The target was a MarR family transcriptional regulator from Sphingomonadales.

Target sequence: MNGDRLDQWTDKLVRYVRSGLPDLTNRQMAMVLLIYRTDGPHTVRGMAKVLAVTKPVVTRALTTLCKLGLARREIDTADRRSLYIRPTEAGTAFLRDLDSMTSPLPNGGSARLAIGSDGKSRS

Starting minibinder sequence: QRLSDREIILAIIRAIASGEFDGEPILEEIEKRIRRRYGDGAEAERIIRRIRNGPAALAYFILKQLRQ

All structures and binding changes described here were computed, not measured.

As for p.Ala57Tyr, the binder ended up with worse predicted binding than the starting design, which remained the reference. Ala57, in the binder's fourth helix, had rested against target Tyr16. The variant could not be placed reliably on the target, but an aromatic ring may have been too large for a space that had held a methyl group.

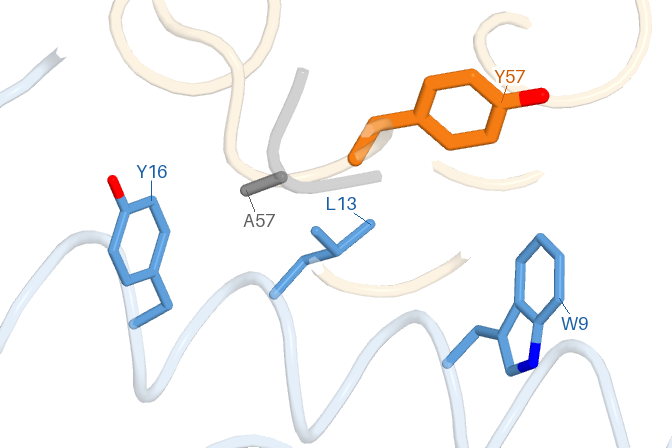
The p.Ala57Tyr change, with the old side chain in gray, the new one in orange, and target Trp9, Leu13 and Tyr16 in blue. The close-ups each come from a single predicted structure, whose polar contacts are dashed; the text counts only contacts that most of the models share.

In the p.Ala57Asn variant, the modelled bond with the target was weaker than in the reference. No dependable arrangement emerged here either. Asparagine is much smaller than tyrosine, but its amide may have lacked the room or the hydrogen-bonding geometry it needed beside target Tyr16.

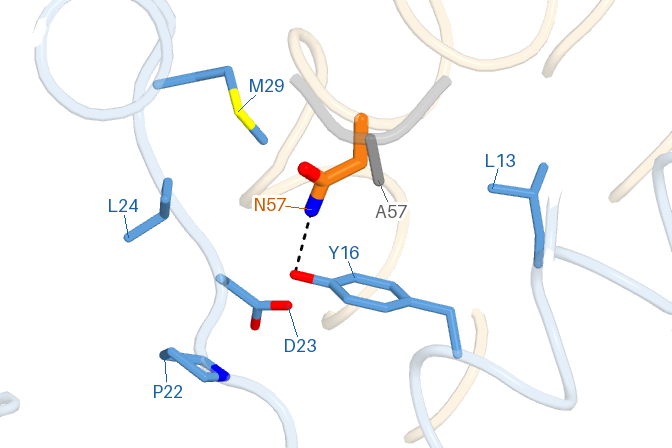
The p.Ala57Asn change near target Leu13, Tyr16, Asp23 and Met29.

Owing to p.Ile13His/p.Arg33His, the predicted complex weakened. Binder Ile13, in the first helix, had touched target Ala30, Leu34 and Leu51. Binder Arg33, in the second, had formed a salt bridge with target Asp7, leaned on Leu6 and hydrogen-bonded to the Gly3 backbone. Histidine has neither isoleucine's greasiness nor arginine's reach, but the new structure was uncertain and neither change could be blamed alone.

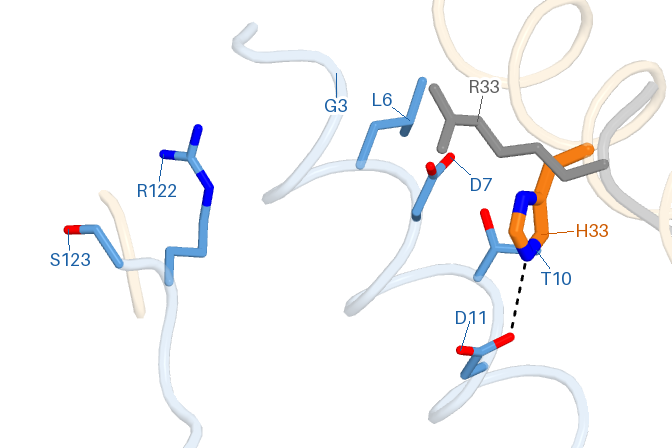
The p.Arg33His change near target Gly3, Leu6 and Asp7.

In the calculations, p.Leu58Met appeared to compromise binding. Leu58, in the binder's fourth helix, had met target Leu13, and the variant gave no trustworthy complex. Methionine is also hydrophobic, so leucine's branched shape may have mattered.

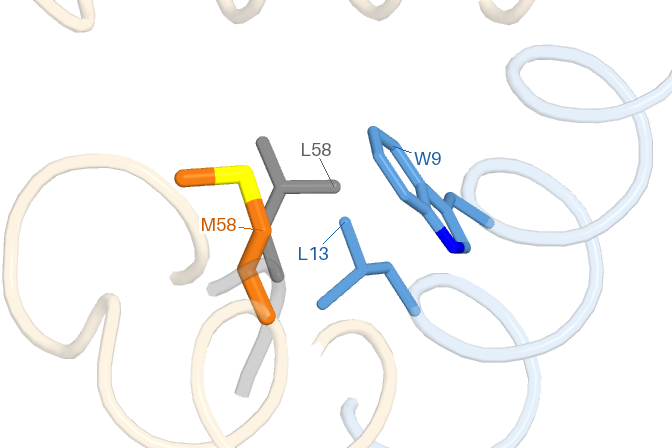
The p.Leu58Met change beside target Trp9 and Leu13.

The p.Ile30Tyr change rendered the binder far less sticky toward the target in the prediction. From the binder's second helix, Ile30 had nestled against target Thr10 and Leu13. The new contacts could not be established, though a long ring with a polar tip probably suited this patch poorly.

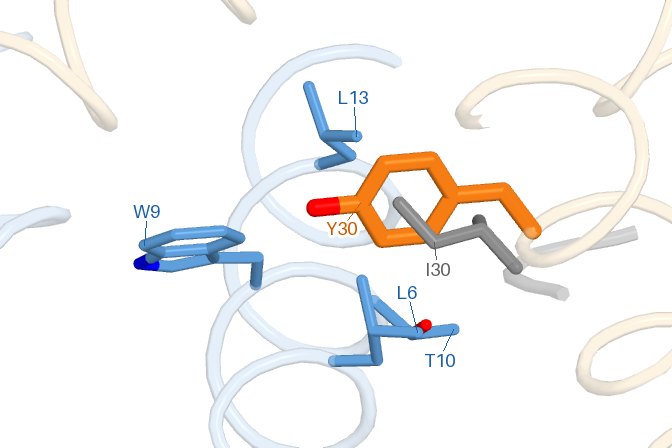
The p.Ile30Tyr change among target Leu6, Trp9, Thr10 and Leu13.

With p.Ile34His, computed binding ended up far worse. Binder Ile34, one helical turn further along, had covered target Val14. The variant found no convincing placement, plausibly because a polar ring made a poor partner for valine's methyl groups.

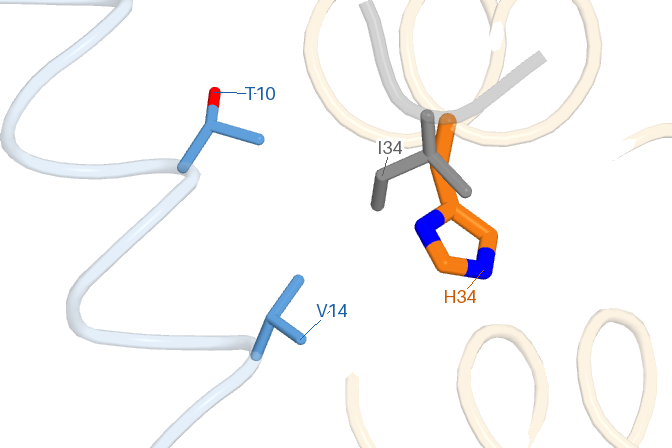
The p.Ile34His change beside target Thr10 and Val14.

In the p.Gly54Ala variant, the predicted bond was stronger than in the reference. Gly54, in the loop before the binder's fourth helix, had only grazed target Asp23 and Leu24, whereas alanine settled against Asp23. The methyl group added contact surface and may also have stiffened the loop. This variant became the reference.

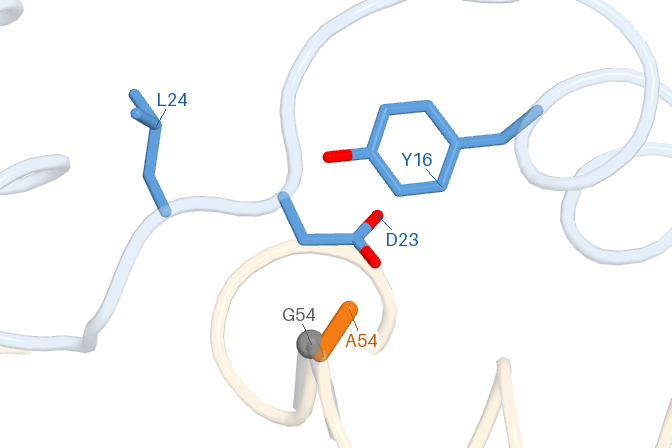
The p.Gly54Ala change near target Tyr16, Asp23 and Leu24.

Owing to p.Ile30Thr, the modelled complex weakened sharply. Binder Thr30 still touched target Thr10 but no longer reached Leu13. Threonine is branched like isoleucine, yet shorter and more polar, which suggested that this position needed isoleucine's full hydrocarbon surface.

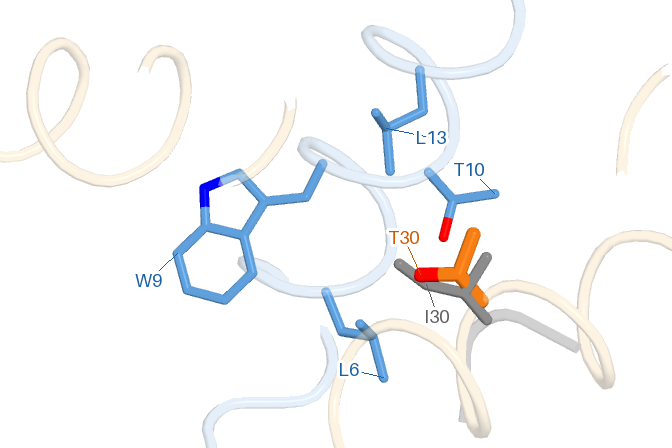
The p.Ile30Thr change among target Leu6, Trp9, Thr10 and Leu13.

According to the prediction, p.Ala57Thr/p.Arg67Leu appeared to boost binding. Binder Thr57 kept alanine's contact with target Tyr16, while position 67, near the end of the same helix, had no consistent target contact before or after. Binder Arg33 pressed against target Asp7 but lost its hydrogen bond to Gly3, and binder Ala54 and Phe61 let go of target Asp23 and Thr102, respectively.

Compact threonine seemed to fit where tyrosine and asparagine had not, although the gain could not be assigned to either change. Both were carried into the new reference.

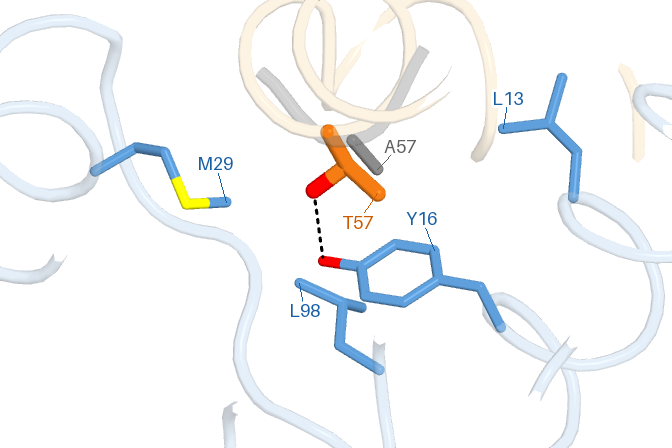
The p.Ala57Thr change near target Leu13, Tyr16, Met29 and Leu98.

The p.Ile13Phe/p.Leu58Met pair left the modelled binder much less sticky. Binder Phe13 retained target Ala30 and Leu33 but traded Leu34 for Asn26 and Met29, while binder Met58 scarcely reached target Leu13. Among other shifts, binder Arg50 lost its salt bridge to target Asp23. The larger ring may have nudged the binder out of position, though methionine had already been unfavorable on its own.

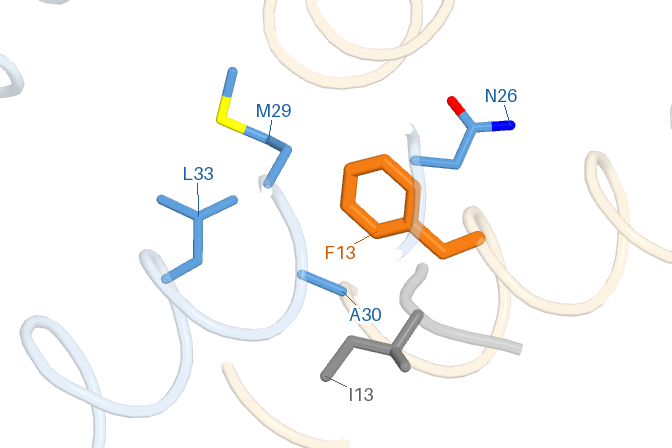
The p.Ile13Phe change near target Asn26, Met29, Ala30 and Leu33, with the old binder laid onto the new pose.

As for p.Arg50Lys/p.Ile62Asp, predicted binding ended up far worse. Arg50, in the binder's third helix, had touched target Val17 and paired with Asp23, and binder Ile62 had lain against target Trp9. No reliable structure resulted. Lysine preserved the positive charge, so putting a carboxylate against tryptophan's ring was the likelier problem, but this variant could not separate the two.

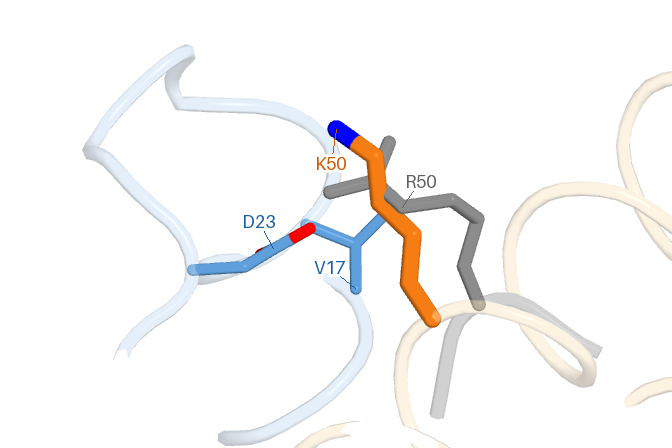
The p.Arg50Lys change beside target Val17 and Asp23.

In the p.Ile30Asn/p.Arg50Lys variant, the computed bond was far weaker than in the reference. The contacts did little to explain it. Binder Lys50 kept both of arginine's partners, and binder Asn30 still met target Thr10 and Leu13, even adding a hydrogen bond to Thr10. Only the close fit of binder Arg33 against target Asp7 was lost. The cost of burying a polar amide would be consistent with the other results at position 30.

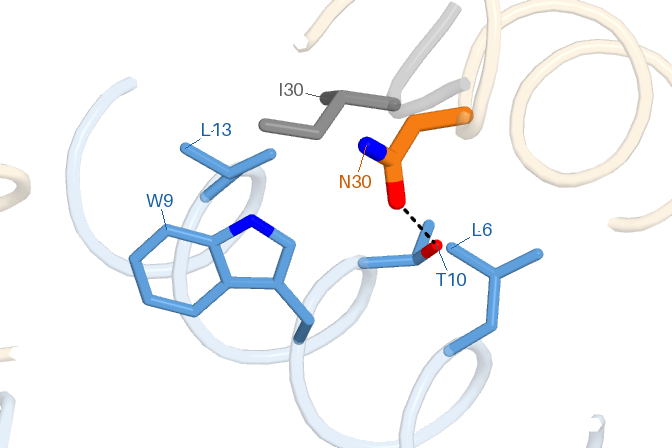
The p.Ile30Asn change among target Leu6, Trp9, Thr10 and Leu13.

With p.Arg50Pro, the predicted complex held about as well as before. Binder Pro50 stayed against target Val17 but could not form the salt bridge with Asp23. Nearby, binder Ala54 switched from target Tyr16 to Asp23, and binder Phe61 regained target Thr102. The salt bridge was apparently dispensable or offset by these shifts. The reference kept its arginine.

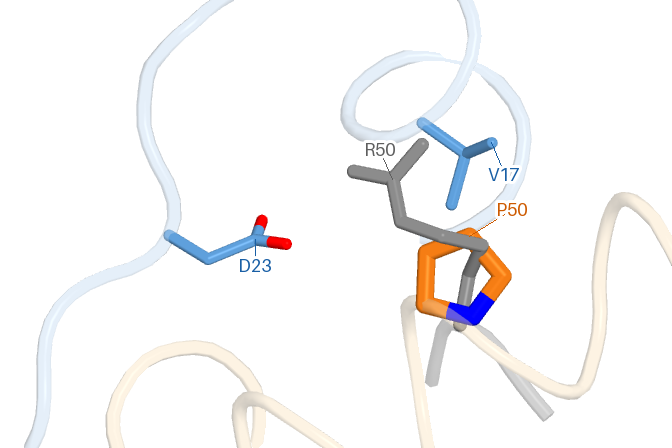
The p.Arg50Pro change beside target Val17 and Asp23.

In the calculations, p.Glu29Thr/p.Arg37Glu appeared to compromise binding. In the binder's second helix, Thr29 preserved the contact with target Leu6, but Glu37 lost arginine's contact with target Thr10 and its salt bridge to Asp11. Binder Tyr38 also slipped off target Val14. Charge reversal beside an aspartate was a plausible cause, though it was not tested alone.

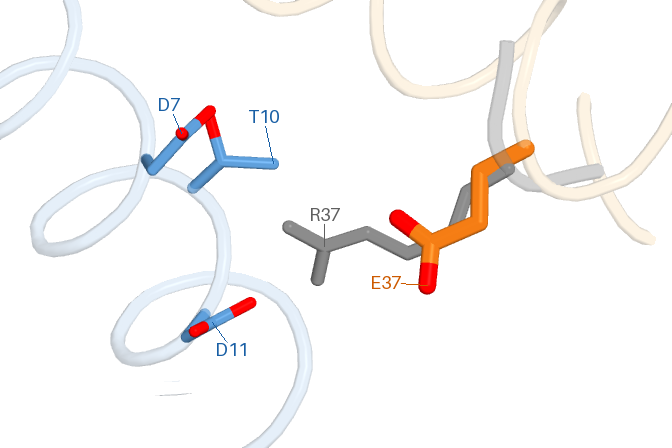
The p.Arg37Glu change near target Asp7, Thr10 and Asp11.

The p.Tyr38Phe change rendered the binder stickier in the prediction. In the binder's second helix, Tyr38 had touched target Val14, and phenylalanine engaged both Val14 and Arg18. Removing the hydroxyl may have let the ring settle along the hydrocarbon stretch of that arginine. This variant became the reference.

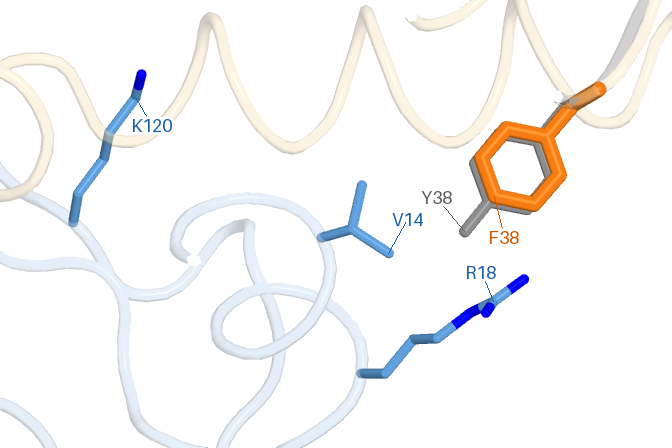
The p.Tyr38Phe change near target Val14 and Arg18.

As for p.Ala59Arg, modelled binding ended up far worse. Ala59, in the binder's fourth helix, had no lasting contact with the target, and the variant could not be positioned with any certainty, so contacts offered no explanation. A long, charged side chain may have disrupted the binder's own fold.

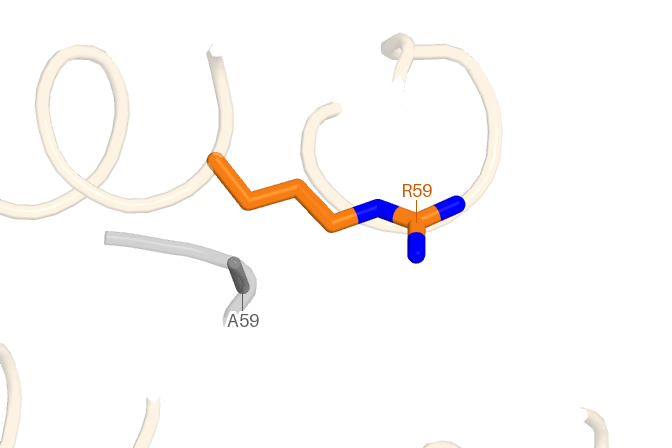
The p.Ala59Arg change, with no target residue close enough to be drawn.

In the p.Phe61Tyr/p.Gln65Asp variant, the predicted bond was stronger than in the reference. In the binder's fourth helix, Tyr61 remained against target Lys12, Leu13 and Leu98, gave up Met101 and gained a hydrogen bond to the Leu98 backbone. Binder Asp65 kept glutamine's contact and hydrogen bond with target Trp9 but dropped the bond to Gln8, while binder Leu58 lost touch with target Leu13. The new backbone bond may have anchored the ring, but neither change was tested separately. Both were kept.

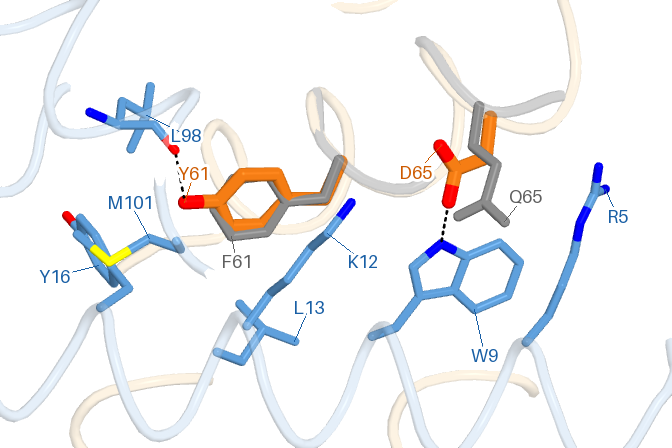
The p.Phe61Tyr/p.Gln65Asp changes near target Trp9, Lys12, Leu13, Leu98 and Met101.

The best design carried p.Tyr38Phe/p.Gly54Ala/p.Ala57Thr/p.Phe61Tyr/p.Gln65Asp/p.Arg67Leu. It was predicted to bind far better than the starting design, with a confidently modelled interface.

Final sequence: QRLSDREIILAIIRAIASGEFDGEPILEEIEKRIRRRFGDGAEAERIIRRIRNAPATLAYYILKDLLQ

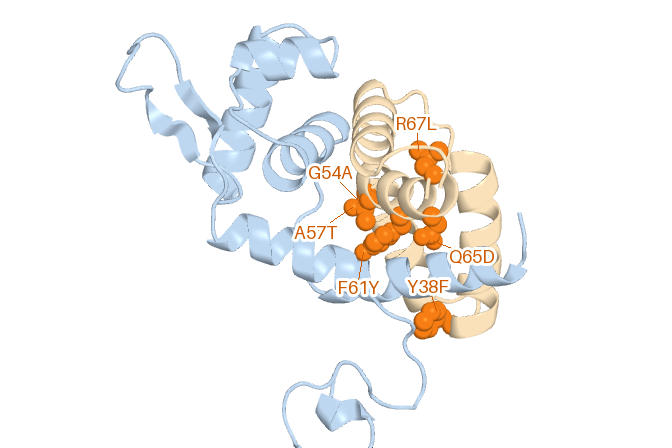
The whole final complex, with the target in pale blue, the binder in pale orange and the changed side chains as orange spheres.

Against this target, the predictions favored closely fitted hydrophobic side chains along the helix bearing Trp9, Leu13, Val14 and Val17. Binder Ile26, Ile62 and Leu66 covered target Trp9, binder Ile30 and Ile51 met target Leu13, and binder Phe38 lay against target Val14 and Arg18. Binder Ile13, Ile16 and Tyr60 covered a second patch around target Met29, Ala30 and Leu33.

The favored design surrounded these patches with matched polar groups. Binder Arg33, Arg37, Glu43 and Lys64 paired with target Asp7, Asp11, Arg18 and Asp99, respectively. Binder Tyr61 hydrogen-bonded to the target's Leu98 backbone, and binder Asp65 to target Trp9. Beside target Tyr16, the predictions favored small binder residues: alanine at 54, and at 57 a threonine that formed a hydrogen bond in the final model.

They disfavored polar replacements for binder Ile30 and Ile34, tyrosine or asparagine at 57, methionine at 58 and arginine at 59. Paired changes argued, less directly, against rings at binder position 13 and negative charges at 37 and 62.